Client: The target is segregation/condensation protein A from Pseudomonadota.

Target sequence: MITPNKVVPLSASVLGLMTHVLKAGPTPTQLADLFQQVGDKFESIDQFLLTLDVLFLLDRLTVDFSTERIVYAA

Starting antibody Fv: VH: QVQLVQSGAEVKKPGASVKVSCKASGYTIADKPIHWVRQAPGQGLEWMGYIFVKLGLRKYNEKFKGKATMTSDTSASTAYMELSSLRSDDTAVYYCARPPGMKNWGLLYWGQGTTVTVSS VL: DIVMTQSPSTLSASVGDRVTITCKASQSVDKYLAWYQQKPGKAPKLLISDASTLQSGVPSRFSGSGSGTEFTLTISSLQPDDFATYFCQQTDELPETFGQGTKLEIK

Computed backbone of the complex, before any changes:
Amino acid sequence: MITPNKVVPLSASVLGLMTHVLKAGPTPTQLADLFQQVGDKFESIDQFLLTLDVLFLLDRLTVDFSTERIVYAA
Amino acid sequence: QVQLVQSGAEVKKPGASVKVSCKASGYTIADKPIHWVRQAPGQGLEWMGYIFVKLGLRKYNEKFKGKATMTSDTSASTAYMELSSLRSDDTAVYYCARPPGMKNWGLLYWGQGTTVTVSS
Amino acid sequence: DIVMTQSPSTLSASVGDRVTITCKASQSVDKYLAWYQQKPGKAPKLLISDASTLQSGVPSRFSGSGSGTEFTLTISSLQPDDFATYFCQQTDELPETFGQGTKLEIK
Repeated sequence: MITPNKVVPLSASVLGLMTHVLKAGPTPTQLADLFQQVGDKFESIDQFLLTLDVLFLLDRLTVDFSTERIVYAA
Repeated sequence: QVQLVQSGAEVKKPGASVKVSCKASGYTIADKPIHWVRQAPGQGLEWMGYIFVKLGLRKYNEKFKGKATMTSDTSASTAYMELSSLRSDDTAVYYCARPPGMKNWGLLYWGQGTTVTVSS
Repeated sequence: DIVMTQSPSTLSASVGDRVTITCKASQSVDKYLAWYQQKPGKAPKLLISDASTLQSGVPSRFSGSGSGTEFTLTISSLQPDDFATYFCQQTDELPETFGQGTKLEIK
């Protein structure tokens, strides 16, 4: 798990993980394809889901789990 | 320690179905994808798909859409693969497998395989 | 689908030989290539991930190299335990695909 430690602040850690997701776009429209491209950058599934939540809150990405689709903001 | 234990060998007639189980221990089954790989007698390995409960994903190789159905029972720590409308060319060993974690995508942990034989 | 082609299909060698197995992808898979060893009646065993990362517990005589479309598995000094079938697998795109296998036989 990439959690904050005393040397690496949480915001720097999250920004690096968010960058991997953003660089994969805007091409992927399916969650499975995004995960295939960037999943190896994450230590856990919970970390991946948290990163997607942050990007949603920042209006950079929307994930619809019922349809397995993703939409990058323009 | 991570361990995947599969159900025993099955002999079926054409047209029947079979449900192969894969019981996971040593981790929470919902947290990692479970892949299914088949190997026909004397042949190579063929990726069938994966199920990843926490992502809500069931991804199939198009070759097996309509043939294979992957499900998971998280409370039983067991993944399942059902093969329908069996034909003789569905005769194979069926493996479940999972990657080590989020850093590597190779399949590190494998079940022992389940032989499914389809014959008249 | 990305086609993975292994060569040779069968390789005869003696204990102590250096052997090389090649895997070619029909399009770039970057570094996302794994190698497996399989003995009769057993599940595949992961040897190498990400083209060159040796798995824990795998002898150091095994090494992997390559990126993009061409990859090699090398056994520097063949041991009796190494006679098996070897598969490559790309994990870059769905569907994931395996090479057809290379059978390494005792000469």

Consultant: The structures and outcomes I describe are all computed predictions, not laboratory measurements.

Client: Numbering each chain sequentially, the first round changes heavy-chain Met102 to Arg. In CDR-H3, the methionine rests against target Phe35, Phe42, Ser44 and Ile45. What happens?

Consultant: The substitution is predicted to be very harmful, so the starting design remains the current lead. No reliable bound arrangement emerges. The likely problem is that arginine brings a charge into a largely hydrophobic patch.

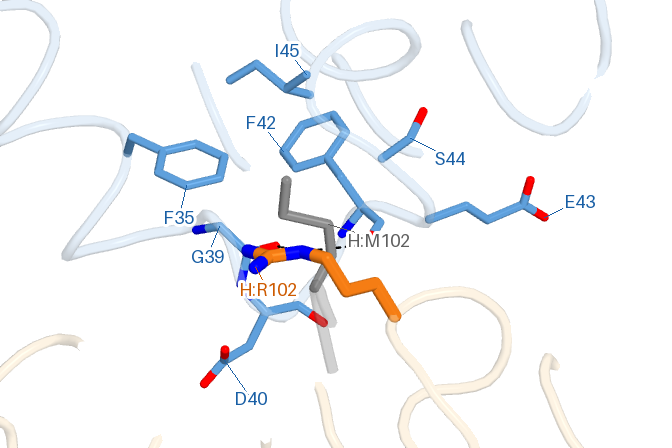
Heavy-chain Met102 to Arg, with the old side chain gray, the new one orange, and target residues including Phe35, Phe42 and Ile45 blue. Only one of the repeated predictions is pictured each time, with dashes for its possible hydrogen bonds; a bond that most other predictions lack is treated as absent in the text.

Client: What about light-chain Thr91 to Gln, in CDR-L3? The threonine's backbone hydrogen-bonds to target Gln36.

Consultant: That is predicted to be harmless, but without a gain it is not kept. Glutamine makes the same bond, presumably because a backbone contact depends little on the side chain.

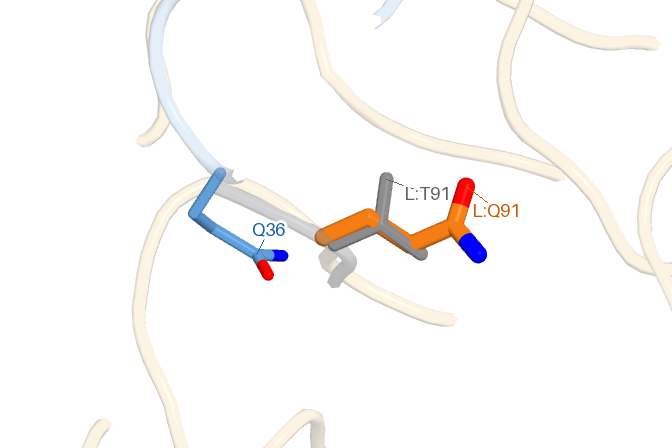
Light-chain Thr91 to Gln, beside target Gln36.

Client: Next is heavy-chain Gly56 to Arg, in CDR-H2. The glycine only grazes target Glu68.

Consultant: This variant is expected to be a stronger binder and becomes the current lead. Arginine lies against target Phe65, and light-chain Leu94 gains contact with target Ala32. The long side chain probably helps by covering an aromatic surface that glycine cannot reach.

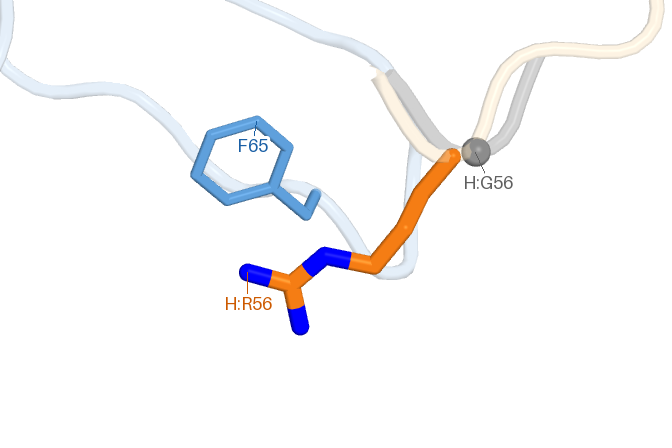
Heavy-chain Gly56 to Arg, with target Phe65.

Client: And heavy-chain Ile29 to Phe? This CDR-H1 isoleucine has no consistent contact with the target.

Consultant: The change is computed to be favorable and is carried forward. Phenylalanine makes no lasting contact either, but nearby heavy-chain Asp31 now meets target Ile45. The larger residue may adjust how the loop sits, though the contacts do not establish a cause.

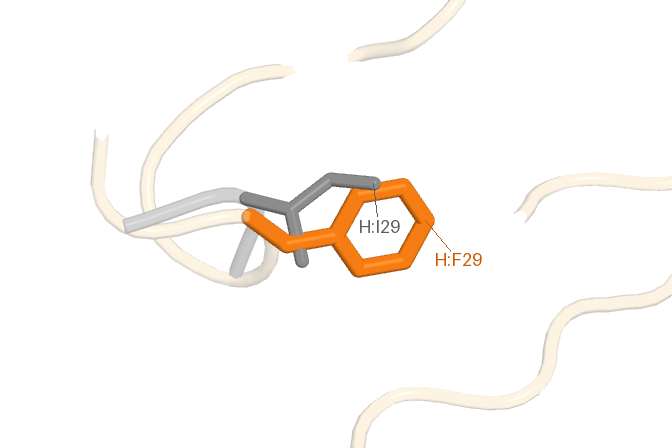
Heavy-chain Ile29 to Phe, with no target residue close enough to draw.

Client: How does heavy-chain Met102 to Leu fare, where methionine touches target Phe35, Phe42, Ser44 and Ile45?

Consultant: It is expected to make little difference, and methionine stays. Leucine reaches the same residues, suggesting that another hydrophobic side chain of similar bulk can fill this patch.

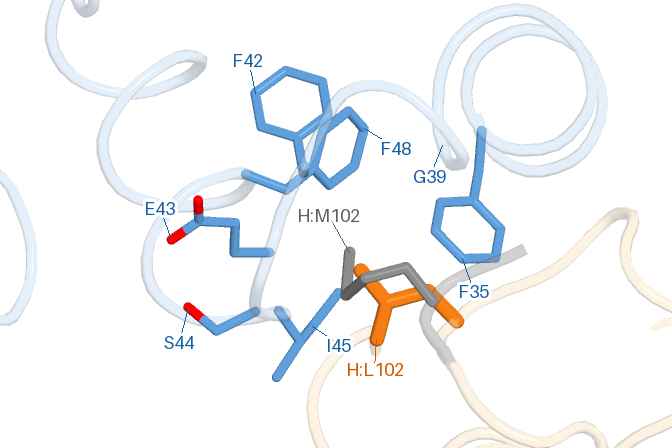
Heavy-chain Met102 to Leu, among target residues including Phe35, Phe42, Ser44 and Ile45.

Client: The next round takes heavy-chain Tyr50 to Pro. This CDR-H2 tyrosine lightly brushes target Ala32, Phe35 and Gln36.

Consultant: Proline is expected to hurt badly and is dropped. The antibody no longer has a convincing placement on the target. Proline removes the aromatic ring and constrains the backbone, either of which could disturb the support for CDR-H2.

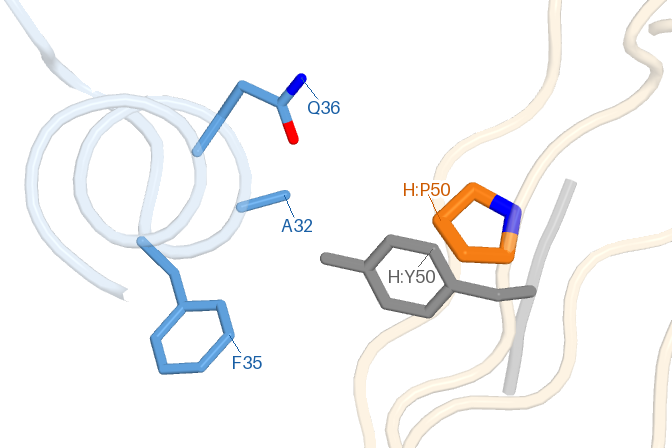
Heavy-chain Tyr50 to Pro, near target Ala32, Phe35 and Gln36.

Client: What of heavy-chain Tyr50 to Arg, starting from those same faint contacts?

Consultant: It is computed to be strongly unfavorable, so tyrosine remains. Arginine hydrogen-bonds to the side chain and backbone of target Gln36 and forms a salt bridge with target Asp40, but the antibody shifts. Heavy-chain Phe52, Leu57 and Arg58 find new contacts, while heavy-chain Asp31, Phe52 and Lys54 all lose target Ile45. The added polar bonds apparently cannot make up for the original packing.

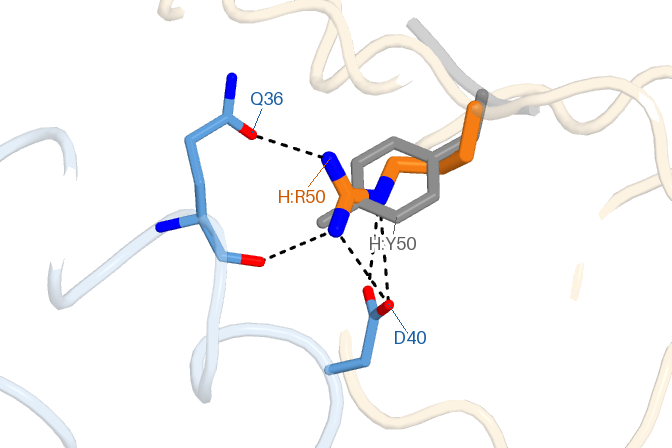
Heavy-chain Tyr50 to Arg, with the old binder overlaid on the new pose, beside target Gln36 and Asp40.

Client: Then comes heavy-chain Lys103 to Asn, in CDR-H3. The lysine touches target Gln36 and Gly39 and hydrogen-bonds to the backbone of that glutamine.

Consultant: The predicted effect is neutral, and the current lead is unchanged. Asparagine bonds to the backbone of target Phe35 and Asp40 and sits against target Phe35 and Gly39, while heavy-chain Asn104 takes over the bond to target Gln36. This looks like an even trade.

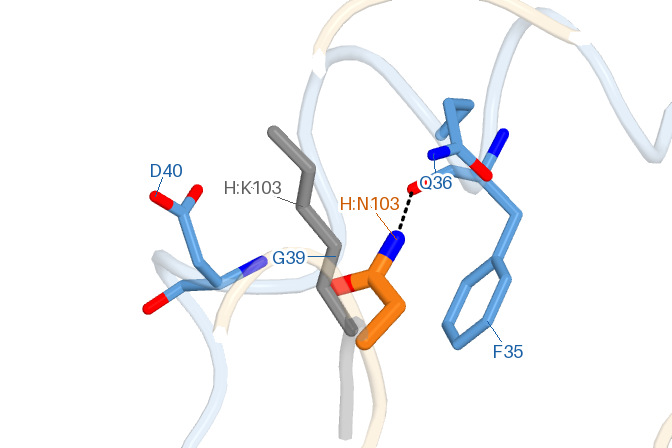
Heavy-chain Lys103 to Asn, with target Phe35, Gln36, Gly39 and Asp40.

Client: How about heavy-chain Met102 to Thr, at the patch formed by target Phe35, Phe42, Ser44 and Ile45?

Consultant: A much weaker binder is expected, and it is set aside. Threonine keeps target Ser44 and Ile45 but loses both phenylalanines. It is probably too short and polar to cover the rings that methionine and leucine reach.

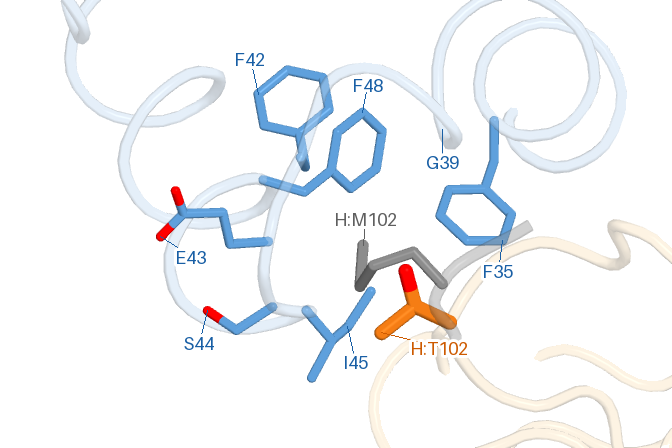
Heavy-chain Met102 to Thr, with target residues including Phe35, Phe42, Ser44 and Ile45.

Client: In CDR-H2, what follows from heavy-chain Phe52 to Leu? The ring lies against target Phe35 and Ile45.

Consultant: This is predicted to be very harmful, so phenylalanine stays. No dependable complex is modelled, leaving no new contacts to inspect. Leucine is also hydrophobic, so I infer that the ring's size or flat shape matters here.

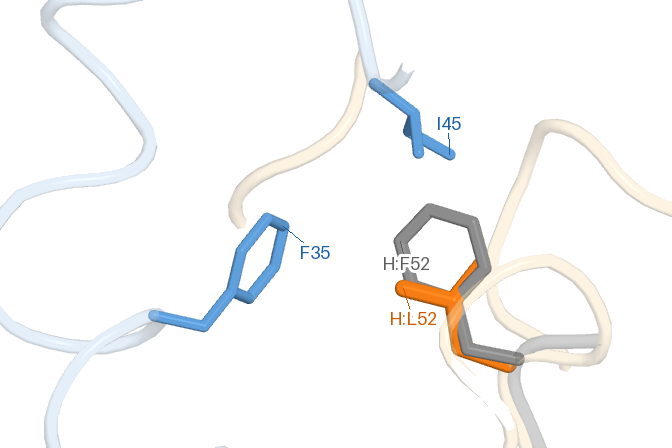
Heavy-chain Phe52 to Leu, beside target Phe35 and Ile45.

Client: Next is light-chain Tyr32 to Lys, in CDR-L1. The tyrosine touches target Asp40 and hydrogen-bonds to it.

Consultant: Lysine is predicted to be helpful and joins the current lead. It forms a salt bridge with target Asp40. Heavy-chain Lys103 also gains a bond to that residue's backbone and a salt bridge with target Glu43, although heavy-chain Asp31 loses target Ile45. A positive charge seems to suit this acidic stretch better than a neutral hydroxyl.

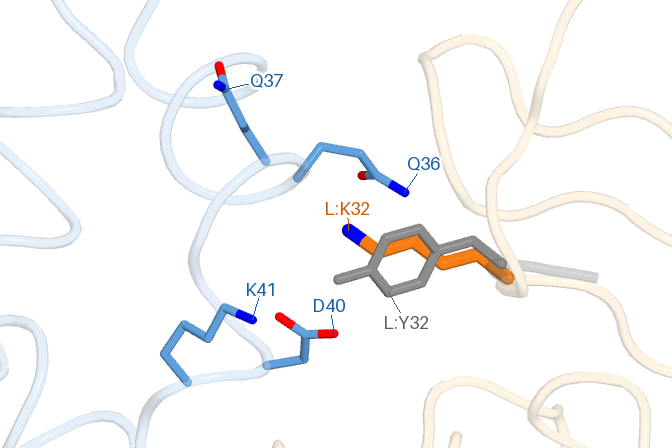
Light-chain Tyr32 to Lys, with target Gln36, Gln37, Asp40 and Lys41.

Client: And light-chain Thr91 to Tyr, where the threonine's backbone bonds to target Gln36?

Consultant: It is expected neither to help nor to hurt, and threonine is retained. The bond persists, as it does with glutamine, which again suggests that the backbone does the work.

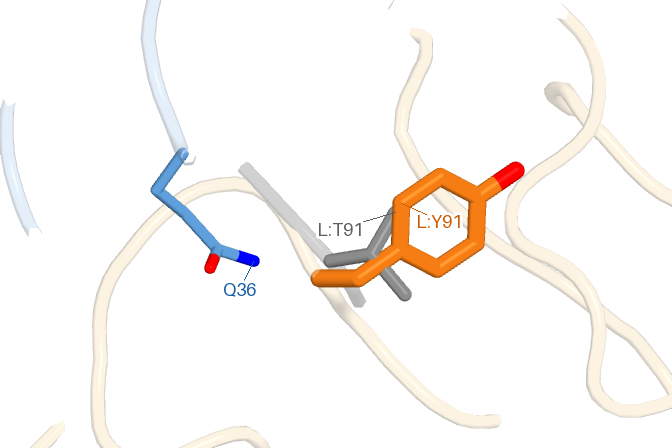
Light-chain Thr91 to Tyr, next to target Gln36.

Client: What does heavy-chain Gly101 to Ser do? This CDR-H3 glycine has no regular partner on the target.

Consultant: The substitution is computed to be neutral and is not adopted. Serine finds no partner either. Heavy-chain Lys103 loses its salt bridge with target Glu43, so that pairing may contribute little by itself.

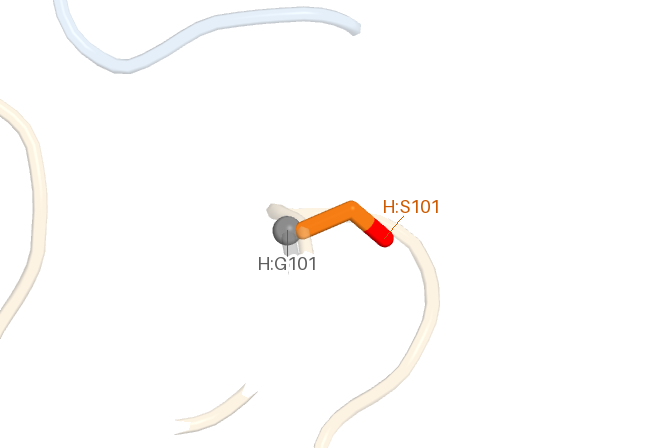
Heavy-chain Gly101 to Ser, with no target residue near enough to show.

Client: This round changes heavy-chain Lys32 to Tyr, in CDR-H1. The lysine makes no sustained contact with the target.

Consultant: That is predicted to be harmless, with no gain to carry forward. Tyrosine also stays off the target. Heavy-chain Met102 loses contact with target Gly39, and heavy-chain Lys103 loses its bond to the backbone of target Asp40, apparently at little cost.

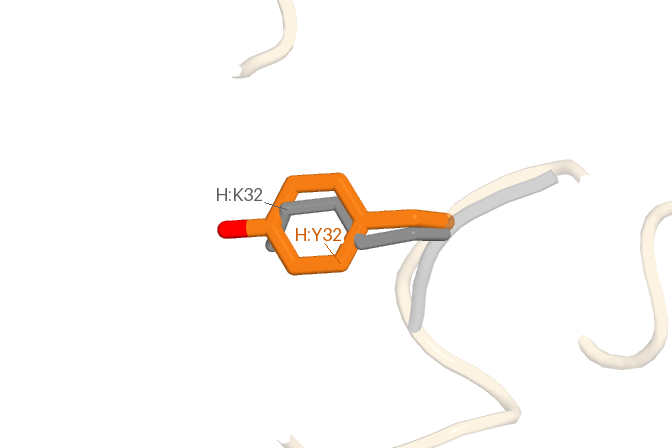
Heavy-chain Lys32 to Tyr, with no target residue within drawing range.

Client: What about heavy-chain Tyr50 to Lys? The tyrosine just skims target Ala32, Phe35 and Gln36.

Consultant: The result is expected to be a far weaker binder, and the current lead stands. Lysine hydrogen-bonds to target Gln36, but heavy-chain Arg56 and Leu57 lose target Phe65 and Glu68, respectively, and heavy-chain Lys103 loses its bond to the backbone of target Asp40. Taken with proline and arginine, this suggests that the tyrosine holds its neighbors in place despite touching so little of the target.

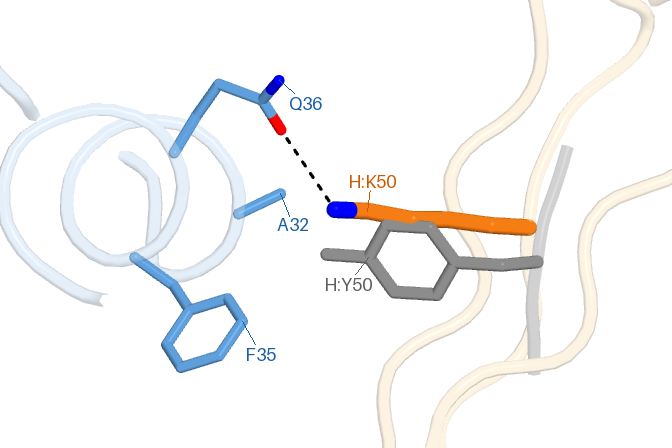
Heavy-chain Tyr50 to Lys, alongside target Ala32, Phe35 and Gln36.

Client: Now heavy-chain Lys54 to Tyr, in CDR-H2. The lysine lies along target Ile45 and forms a salt bridge with target Asp46.

Consultant: This is computed to be highly unfavorable, so lysine is kept. Tyrosine touches target Ile45 and Leu49 and hydrogen-bonds to target Asp46. Heavy-chain Lys59 gains a salt bridge with target Glu68, but heavy-chain Leu55, Arg56 and Met102 lose target Leu31, Phe65 and Gly39, respectively. Giving up the charge pair and accommodating a bulky ring may both contribute.

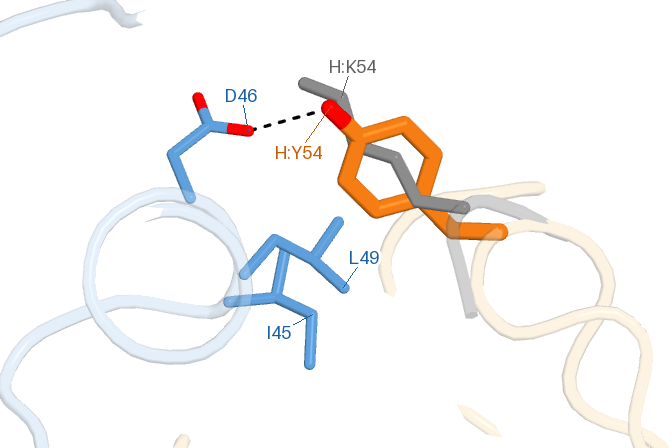
Heavy-chain Lys54 to Tyr, with target Ile45, Asp46 and Leu49.

Client: How does heavy-chain Arg58 to Trp turn out? This CDR-H2 arginine hydrogen-bonds through its backbone to target Glu68.

Consultant: It is expected to hurt greatly and is not kept. Tryptophan has no stable target contact, and heavy-chain Lys103 loses its bonds to the backbone of target Asp40 and Lys41. The bulky ring may displace the loop, or the charge may matter near target Glu68; the contacts do not say which.

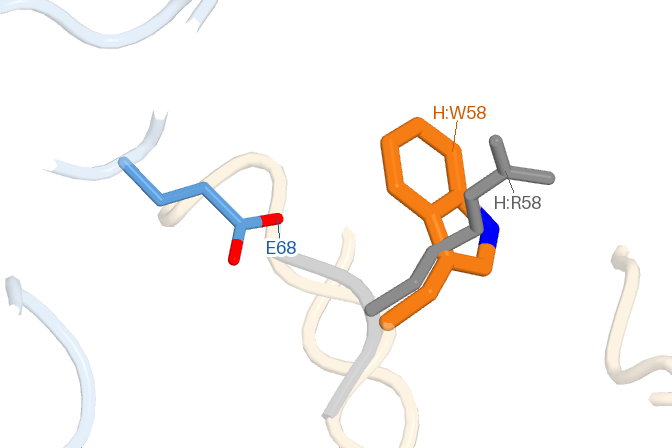
Heavy-chain Arg58 to Trp, near target Glu68.

Client: And heavy-chain Phe52 to Tyr, where the phenylalanine meets target Phe35 and Ile45?

Consultant: Tyrosine is predicted to be harmless but no better, so phenylalanine remains. Both contacts survive. Set beside the leucine result, this supports a preference for an aromatic ring, with room for a hydroxyl.

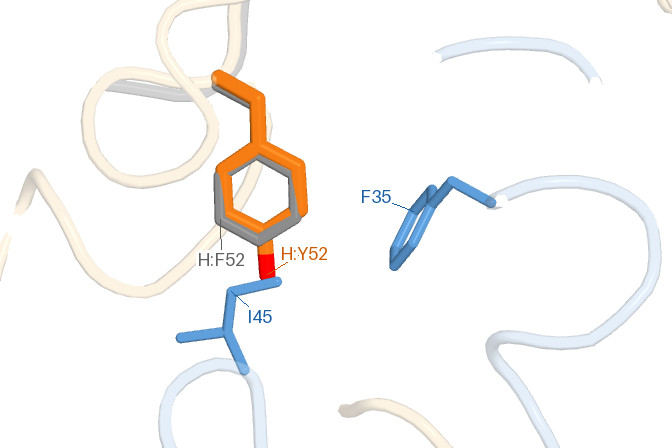
Heavy-chain Phe52 to Tyr, with target Phe35 and Ile45.

Client: Which design comes out best overall?

Consultant: The one combining heavy-chain Gly56 to Arg, heavy-chain Ile29 to Phe and light-chain Tyr32 to Lys. It is expected to be a much stronger binder than the start, and its interface is predicted with confidence.

Its sequence: VH: QVQLVQSGAEVKKPGASVKVSCKASGYTFADKPIHWVRQAPGQGLEWMGYIFVKLRLRKYNEKFKGKATMTSDTSASTAYMELSSLRSDDTAVYYCARPPGMKNWGLLYWGQGTTVTVSS VL: DIVMTQSPSTLSASVGDRVTITCKASQSVDKKLAWYQQKPGKAPKLLISDASTLQSGVPSRFSGSGSGTEFTLTISSLQPDDFATYFCQQTDELPETFGQGTKLEIK

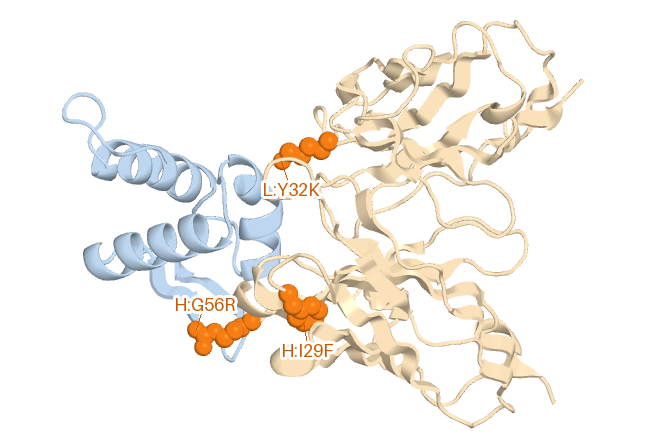
The whole final complex, with the target pale blue, the binder pale orange and the side chains that differ from the start as orange spheres.

Client: So what does this target want from a binder?

Consultant: The predictions favor a hydrophobic center with positive charges around it. Target Phe35 and Ile45 are covered by heavy-chain Phe52, Leu55 and Met102. Heavy-chain position 52 appears to need an aromatic ring, phenylalanine or tyrosine, and heavy-chain position 102 a sizable nonpolar side chain, methionine or leucine.

Around that center, they favor lysine at heavy-chain position 54 for target Asp46, lysine at light-chain position 32 for target Asp40, and arginine at heavy-chain position 56 to reach target Phe65. Heavy-chain Phe29, Tyr50 and Arg58 are also preferred, possibly for shaping the loops. Light-chain position 91 and heavy-chain positions 32, 101 and 103 tolerate the substitutions tried.

On the heavy chain, the predictions argue against a charged or small polar residue at 102, leucine at 52, tyrosine at 54, tryptophan at 58, and proline or a positive charge at 50. Extra polar bonds appear to be a poor trade when they disturb the surrounding packing.